Designing an antibody against a heavy metal transporter

The target was a heavy metal transporter from the Terrabacteria group, possibly a single domain of it: MRKIARIENLDCAVCAAKLEKAISDIAGVNAASLNFISQRLSLDINDAEYASAVEKIHKVAKKLEPDCVIKGL

The starting antibody Fv, numbered sequentially along each chain, was: VH: EVQLVESGGGLVQPGGSLRLSCAASGFTFSSSDMSWVRQAPGKGLEWVSLIRARRGTTYYADSVKGRFTISRDNSKNTLYLQMNSLRAEDTAVYYCARFPITEDGSYFDVWGQGTLVTVSS VL: DIQMTQSPSSLSASVGDRVTITCQASQDISSFLNWYQQKPGKAPKLLIYDASKLQTGVPSRFSGSGSGTDFTFTISSLQPEDIATYYCQQLDALPITFGQGTKVEIK

This is the structural model for those sequences.
Amino acid sequence: MRKIARIENLDCAVCAAKLEKAISDIAGVNAASLNFISQRLSLDINDAEYASAVEKIHKVAKKLEPDCVIKGL
Amino acid sequence: EVQLVESGGGLVQPGGSLRLSCAASGFTFSSSDMSWVRQAPGKGLEWVSLIRARRGTTYYADSVKGRFTISRDNSKNTLYLQMNSLRAEDTAVYYCARFPITEDGSYFDVWGQGTLVTVSS
Amino acid sequence: DIQMTQSPSSLSASVGDRVTITCQASQDISSFLNWYQQKPGKAPKLLIYDASKLQTGVPSRFSGSGSGTDFTFTISSLQPEDIATYYCQQLDALPITFGQGTKVEIK
């Protein structure tokens, strides 16, 4: 399943790269691409693990970037 | 009607300073990311700087870092570019551009007419 | 920095011809690519965003395609008002960079 989400309040390239890596390492996430310039998070998530993966994405984002907001998941 | 009008360009000697202004109208300026893009005479487009509406974070091309400062005054609907330590290679038409972020893209959708900065001895 | 290389640098074609311009990125930029038109003495105008999406009010003879490193811009039937320089622009990474431009003229 491919998903495009919006990610706000993420303004640093290093911060974006760390979050992208952490998201791409989540079980069920086959690929993650984060563009902080256009505020776009592109995901390829295994269908069977979608709900679990989405929960972990929000948790990782809150841990690494408490101020960021992910919409559309 | 969305409009951007630049001003403040002119002739300046190397090492000098100028402040460019961009007057915005026809949209909610305080909610919009804004950018400066320049074009040297007979050359292509070069991105200069970007300022976020939310939180006011600024970004610069390496060629202008430490010399140029982008800022905004939301109460006046005005974007600024303070240019210090000007060099001959800064000679260009400077465009103000709106940089919206939408669900399926981001781009420079509205541009001003440009203001010419000439840096010459 | 991501280098954007356009080909050709200039071209001359007849009214009604199909015109193709290519843009190559020095690294994978996904679909984070826009196309602009600039007529002499005027500011640039956005035509295409996200590689293939047509901006509101832009004629349907303009189109874009590609992803990754190789992108194509097409005018399906060149019109006299299409005389301009065309620029690709990536926004995958800072600094935002443009191609060097392609000047399109009528024979």

All structures and binding outcomes here were computed, not measured.

The first variant was heavy-chain F99Y/I101P. Phe99 had rested against target Ile37, and Ile101 against target Ser38 and Gln39. According to the prediction, the pair made the binder far worse at holding the target. Tyr99 only grazed Ile37, and Pro101 left its predecessor's partners to brush target Arg6. A new backbone hydrogen bond from heavy-chain Thr102 to Arg6 apparently could not repay the lost packing.

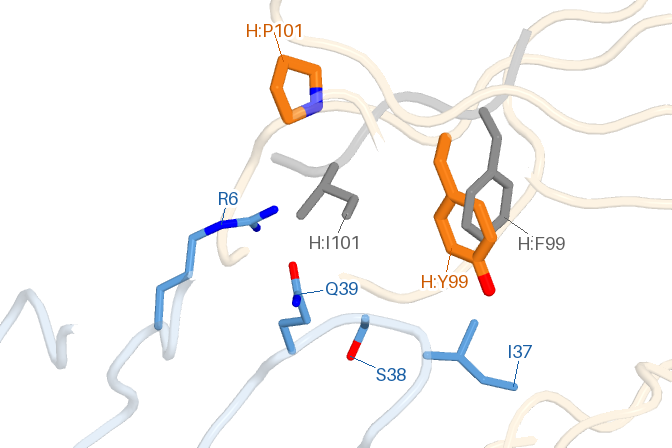
Heavy-chain F99Y/I101P near target Arg6, Ile37, Ser38 and Gln39, with old side chains gray, new ones orange and target residues blue. Dashes in these pictures mark polar contacts in a single prediction; the discussion ignores those that don't recur across predictions.

Next came heavy-chain R54F/Y59D with light-chain L94Y. Arg54 had formed a salt bridge with target Glu8, Tyr59 had touched target Asp11 and Phe36, and Leu94 had met target Phe36 and Ile37. Modeling suggested that the binder lost affinity. Phe54 settled against target Asn9, Asp11 and Asp67, and Tyr94 kept the leucine's partners, but Asp59 made no lasting contact. A short acid probably suited neither the acidic Asp11 nor the greasy Phe36.

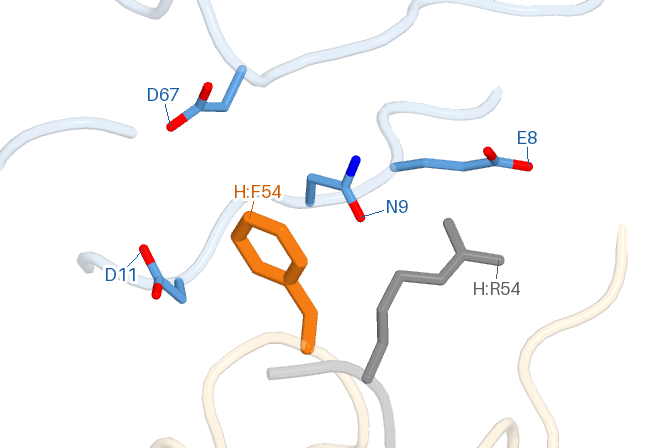
Heavy-chain R54F with target Glu8, Asn9, Asp11 and Asp67.

Heavy-chain T57Y and light-chain D50V replaced a threonine hydrogen-bonded to target Asp11 and an aspartate paired with target Arg40. Were the binder to take on both, the predicted result would be a large loss of binding. The variant could not be placed reliably on the target, so contacts offered no explanation, though tyrosine may have been too bulky beside Asp11.

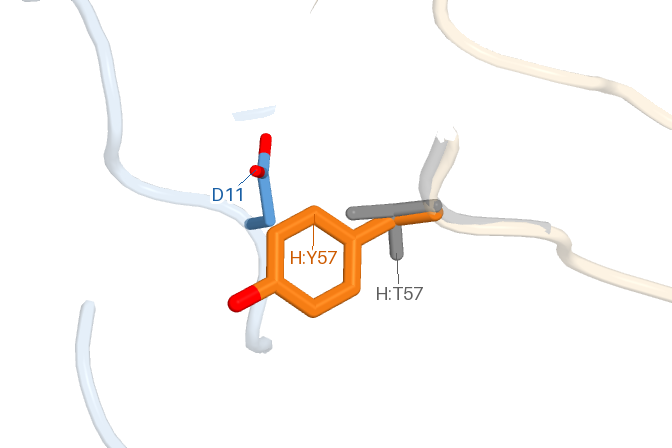
Heavy-chain T57Y near target Asp11, overlaid on the earlier design's pose.

In heavy-chain R52Y/D104W/S106G, the outgoing Arg52 had formed a salt bridge with target Asp11 and hydrogen bonds to the backbone of target Phe36 and Ile37. Asp104 had skimmed target Arg40, and Ser106 had touched target Ser38. The predicted hold was far weaker, with no trustworthy binding position. Losing Arg52 was a plausible cause, since tyrosine lacks its charge and its spread of hydrogen-bond donors.

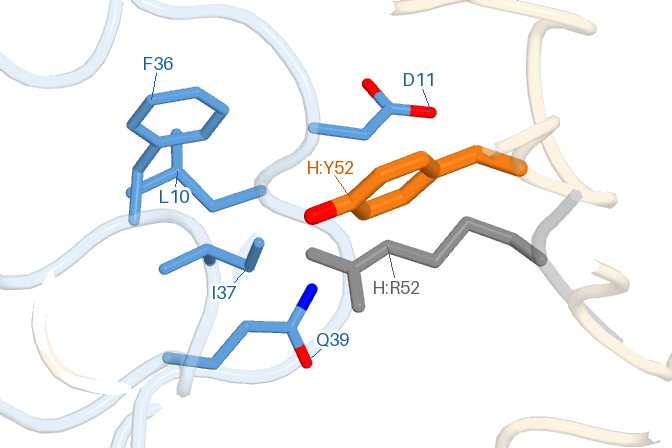
Heavy-chain R52Y with target Leu10, Asp11, Phe36, Ile37 and Gln39.

Heavy-chain R55K/Y59F/I101T was combined with light-chain S30R. Arg55 had engaged target Asn9 and Asp11, Tyr59 had lain on Asp11 and Phe36 while bonding to the Asp11 backbone, and Ile101 had met Ser38 and Gln39. Ser30 had no regular partner. Modeling suggested a gain in affinity, and this variant became the incumbent.

Lys55 made only glancing contacts, and Phe59 kept the packing without the hydrogen bond. Thr101, still against target Ser38, now hydrogen-bonded to target Arg6 and Gln39. Arg30 reached target Glu20 for a salt bridge and bonded to target Ser33 and the Leu34 backbone. These polar links probably outweighed the losses, though no replacement could be credited alone.

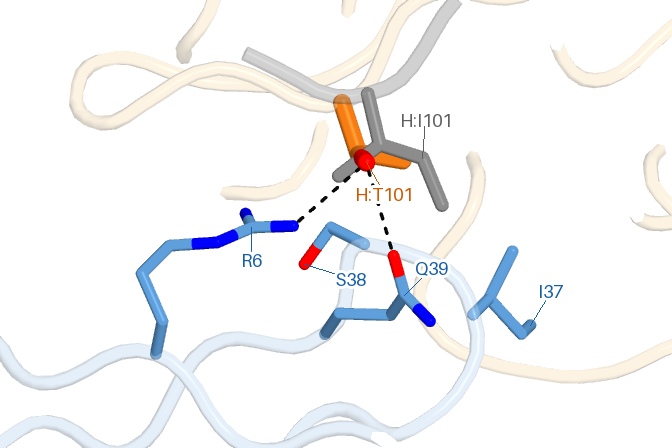
Heavy-chain I101T with target Arg6, Ile37, Ser38 and Gln39.

Heavy-chain E103P came with light-chain F32Y/L91D. Glu103 had skimmed target Ile4 and Arg40, Phe32 had leaned on target Asn35, and Leu91 had touched target Ile37 while its backbone bonded to Asn35. Binding was predicted to improve, making this the new incumbent. The Pro103 backbone bonded to Arg40, Tyr32 spanned Asn35 and Arg40, and Asp91 kept the backbone bond. Heavy-chain Arg52 also gained a hydrogen bond to target Gln39. Proline may have helped by stiffening its loop.

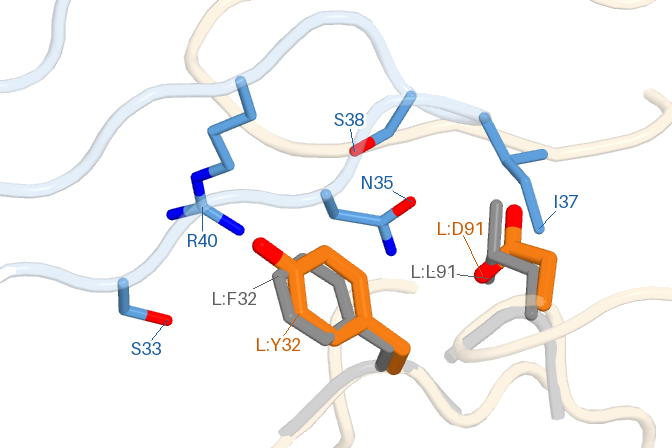
Light-chain F32Y/L91D with target Ser33, Asn35, Ile37, Ser38 and Arg40.

The next variant joined heavy-chain D33Y to light-chain Y32N/K53E/D91S. Asp33 had grazed target Gln39, Lys53 had sat near the like-charged target Arg40, and Tyr32 and Asp91 had held the contacts just described. The prediction gave it a far poorer grip. Tyr33 reached Ser38 and Gln39, Asn32 and the Ser91 backbone bonded to Asn35, and Glu53 found no partner. However, ring packing on Arg40 vanished, as did the heavy-chain bonds from Arg52 to Gln39 and from the Thr101 side chain to Arg6. The new contacts seemed a poor exchange.

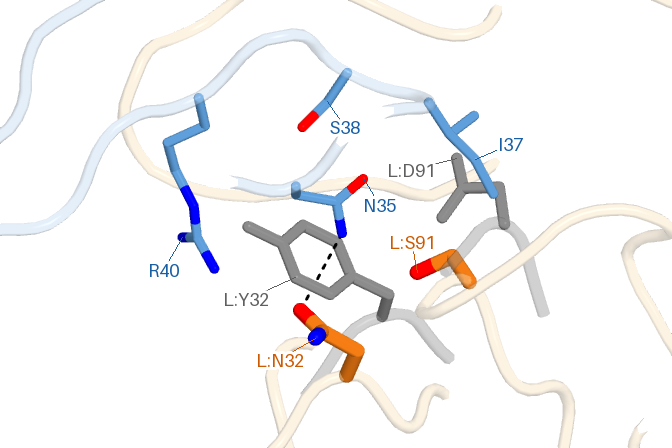
Light-chain Y32N/D91S with target Asn35, Ile37, Ser38 and Arg40.

Heavy-chain D33T/T101V with light-chain L94N altered the residue skimming target Gln39, the threonine bonded to target Arg6 and Gln39, and the leucine against target Phe36 and Ile37. Modeled affinity fell sharply, and no dependable complex emerged. Valine has threonine's shape without its hydroxyl, and asparagine is a polar partner for a hydrophobic patch, so either could have contributed.

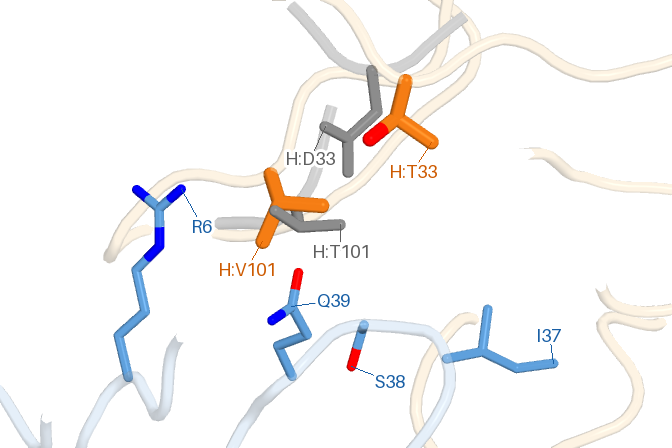
Heavy-chain D33T/T101V with target Arg6, Ile37, Ser38 and Gln39.

Heavy-chain P103L and light-chain Y32W changed two residues that met target Arg40, the proline through its backbone and the tyrosine through packing. The predicted result was a large loss of binding. Leu103 lay against target Ala5 and Arg6 instead, while Trp32 still covered Asn35 and Arg40. Heavy-chain Phe59 and light-chain Leu94 both left target Phe36, suggesting that the larger side chains had shifted the fit.

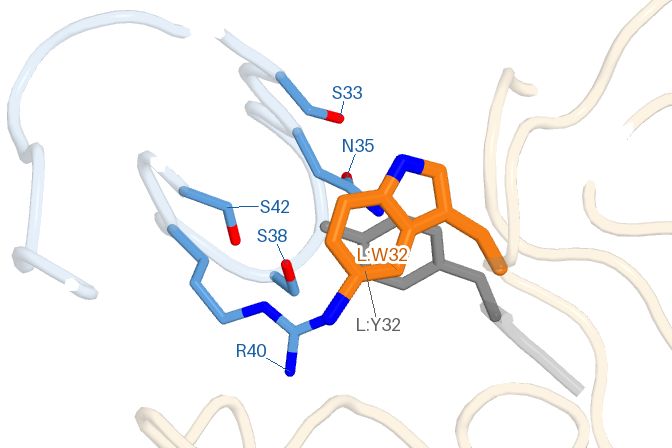
Light-chain Y32W with target Ser33, Asn35, Ser38, Arg40 and Ser42.

Heavy-chain T101P was tried with light-chain R30D/Y32F/D91S. Thr101 had bonded to target Arg6 and Gln39, Arg30 to target Glu20, Ser33 and Leu34, and Tyr32 and Asp91 had both met target Asn35. According to the prediction, the binder held the target far less well. Pro101 kept only a backbone bond to Arg6, Asp30 kept only Ser33, and Phe32 lost Arg40, while Ser91 preserved its backbone bond. Stripping out so much polar contact was the likely cost.

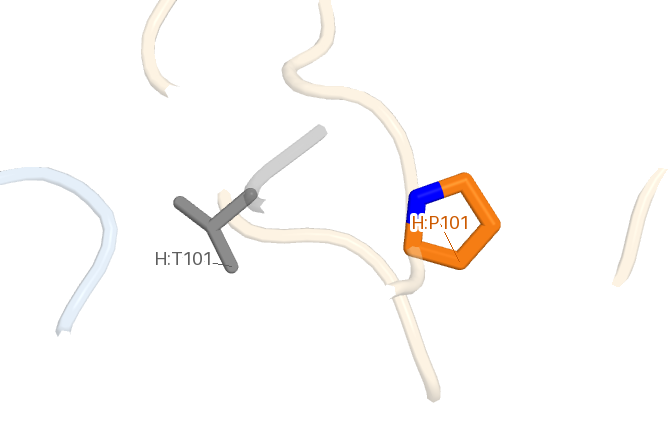
Heavy-chain T101P, with the old binder overlaid on the new pose and no target residue near enough to draw.

Light-chain Y32V/A93I replaced the ring covering target Asn35 and Arg40 and an alanine at the fringe of target Ile37. Modeling suggested a steep drop in affinity. Val32 scarcely reached Asn35, and Ile93 got no more purchase on Ile37 than alanine had. Valine was probably too short to stand in for the ring.

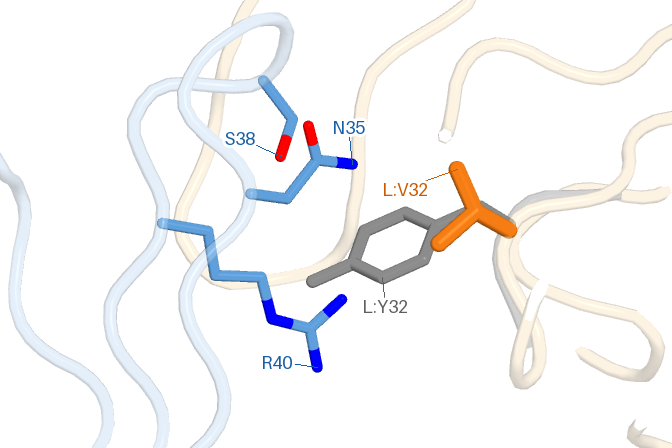
Light-chain Y32V with target Asn35, Ser38 and Arg40.

Heavy-chain G105Y and light-chain R30E replaced a glycine that brushed target Arg40 and the arginine paired with target Glu20. Binding was expected to suffer greatly. Tyr105 did lie against Arg40, and Glu30 still bonded to target Ser33, but it now stood close to Glu20. Turning attraction into repulsion probably contributed.

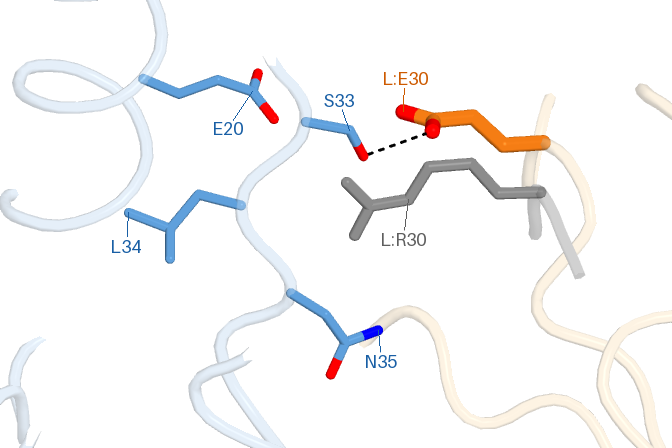
Light-chain R30E with target Glu20, Ser33, Leu34 and Asn35.

In heavy-chain D33I/F99Q, the outgoing aspartate had grazed target Gln39 and the phenylalanine had pressed on target Ile37. The predicted hold was much weaker. Ile33 touched target Ser38, but Gln99 hardly met Ile37, and heavy-chain Arg52 lost its bond to Gln39. As with tyrosine earlier, a more polar residue at position 99 seemed to serve Ile37 poorly.

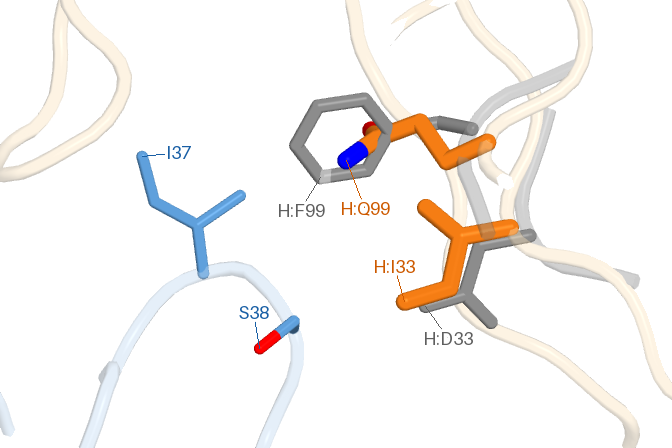
Heavy-chain D33I/F99Q with target Ile37 and Ser38, the old binder overlaid on the new pose.

Heavy-chain F59R with light-chain R30S exchanged the ring on target Asp11 and Phe36 and the arginine reaching target Glu20. Modeled affinity dropped heavily, and the binder's position became uncertain. No contacts could be read, but serine could not supply the salt bridge, and arginine may have been a poor substitute beside Phe36.

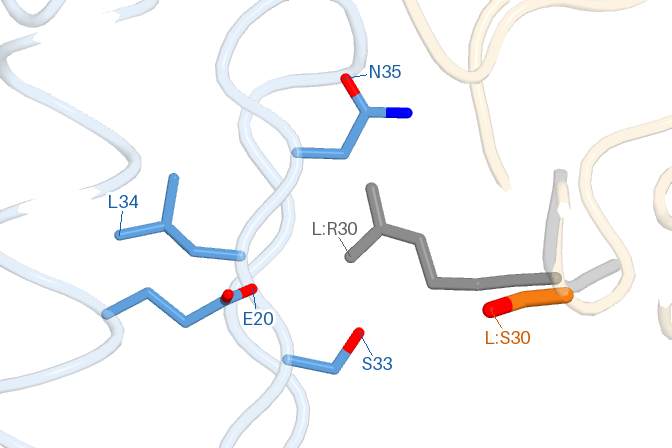
Light-chain R30S near target Glu20, Ser33, Leu34 and Asn35, overlaid on the earlier design's pose.

Heavy-chain D33I/T101S came with light-chain L94I. Asp33 had skimmed target Gln39, Thr101 had engaged target Arg6, Ser38 and Gln39, and Leu94 had covered target Phe36 and Ile37. The predicted result was a loss of binding. Ile33 again met Ser38, but Ser101 retained only a backbone bond to Arg6, and Ile94 lost Phe36. Even these close substitutes apparently lacked the right shape.

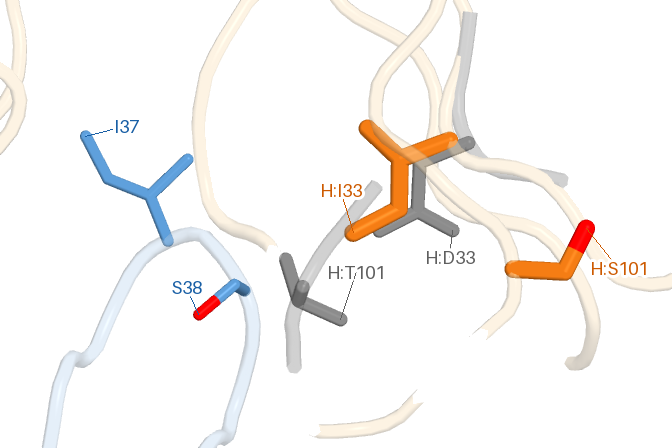
Heavy-chain D33I/T101S with target Ile37 and Ser38, the old binder overlaid on the new pose.

Heavy-chain T57S and light-chain D91A trimmed residues bonded to target Asp11 and Asn35, respectively. The prediction made the binder far worse at holding the target. Both kept their contacts, so the local picture did not explain the result. Farther off, heavy-chain Arg52 and Thr101 each lost a hydrogen bond to target Gln39, hinting at a change in seating.

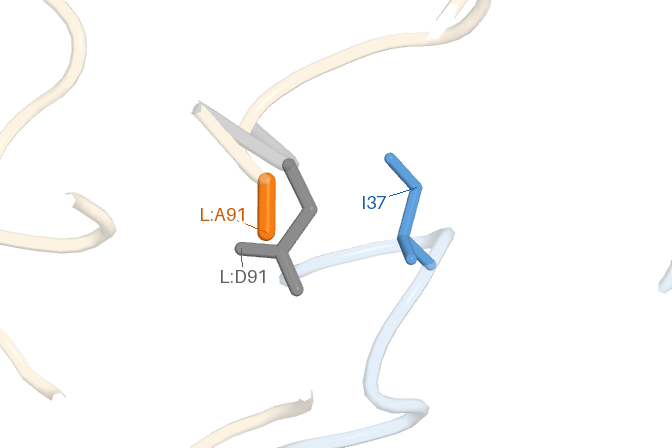
Light-chain D91A with target Ile37.

Heavy-chain F59W and light-chain D50L replaced the ring against target Asp11 and Phe36 and the aspartate paired with target Arg40. Modeling suggested that the binder gained affinity, and this variant became the incumbent. Trp59 kept both partners, perhaps covering them better with its broader ring. Leu50 only brushed Arg40, but light-chain Tyr32 now hydrogen-bonded to that arginine, and light-chain Lys53 no longer sat close to it. The salt bridge appeared dispensable in this setting.

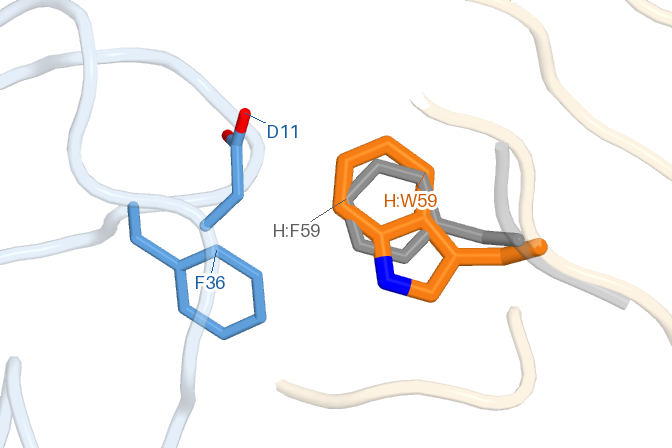
Heavy-chain F59W with target Asp11 and Phe36.

Heavy-chain T101S was then combined with light-chain L50F/A93R. Thr101 had bonded to target Arg6 and Gln39, while Leu50 and Ala93 had lightly touched target Arg40 and Ile37, respectively. Binding was predicted to weaken. Ser101 traded its bonds for others to Ile37 and Arg40, Phe50 lost contact, and Arg93 stayed at the fringe. Heavy-chain Pro103 and light-chain Tyr32 both lost their bonds to Arg40, so the rearranged network was probably less favorable.

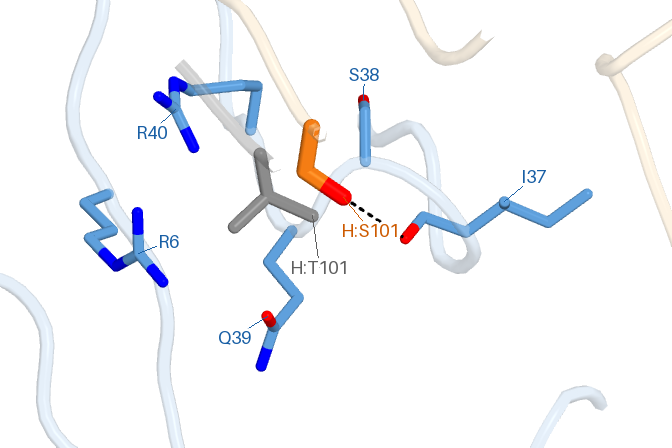
Heavy-chain T101S with target Arg6, Ile37, Ser38, Gln39 and Arg40.

The best design overall carried heavy-chain R55K/Y59W/I101T/E103P and light-chain S30R/F32Y/D50L/L91D. It was predicted to bind far better than the start, with a confidently modeled interface.

Its sequence was: VH: EVQLVESGGGLVQPGGSLRLSCAASGFTFSSSDMSWVRQAPGKGLEWVSLIRARKGTTWYADSVKGRFTISRDNSKNTLYLQMNSLRAEDTAVYYCARFPTTPDGSYFDVWGQGTLVTVSS VL: DIQMTQSPSSLSASVGDRVTITCQASQDIRSYLNWYQQKPGKAPKLLIYLASKLQTGVPSRFSGSGSGTDFTFTISSLQPEDIATYYCQQDDALPITFGQGTKVEIK

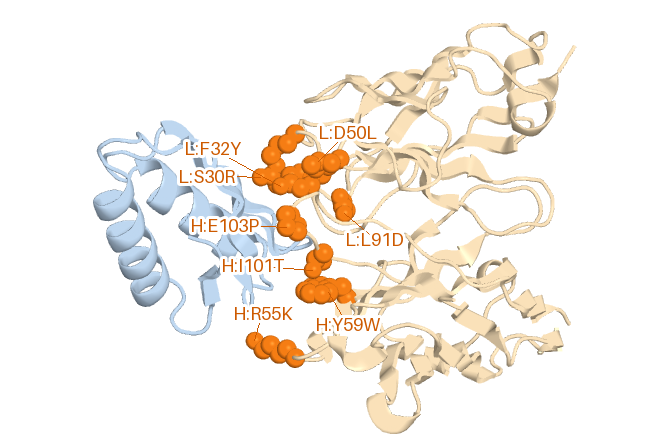
The final complex, with the target pale blue, the binder pale orange and side chains that differ from the start as orange spheres.

The predictions favored a binder that surrounded the target's Asn35 to Arg40 stretch and also held Asp11, Arg6 and Glu20. Replacements always came in groups, so each preference remains an inference. On the heavy chain, the favored residues were Arg52 to link Asp11, Gln39 and the Phe36 and Ile37 backbone, Thr57 beside Asp11, and a large aromatic at 59 over Asp11 and Phe36. Phe99 supplied a nonpolar face for Ile37, Thr101 bridged Arg6 and Gln39, the Pro103 backbone met Arg40, and Ser106 bonded to Ser38.

On the light chain, the predictions favored Arg30 opposite Glu20, Tyr32 across Asn35 and Arg40, and Leu94 against Phe36 and Ile37. Asp91 was also preferred, although its backbone bond to Asn35 did not explain why. They argued against acids at light-chain 30, small residues at light-chain 32, charges at heavy-chain 59, polar groups at heavy-chain 99 and substitutes for heavy-chain Asp33 or Thr101. Many poorer variants made new contacts while losing the bond between heavy-chain Arg52 and target Gln39, so the predictions favored additions that left this hydrogen-bond network intact.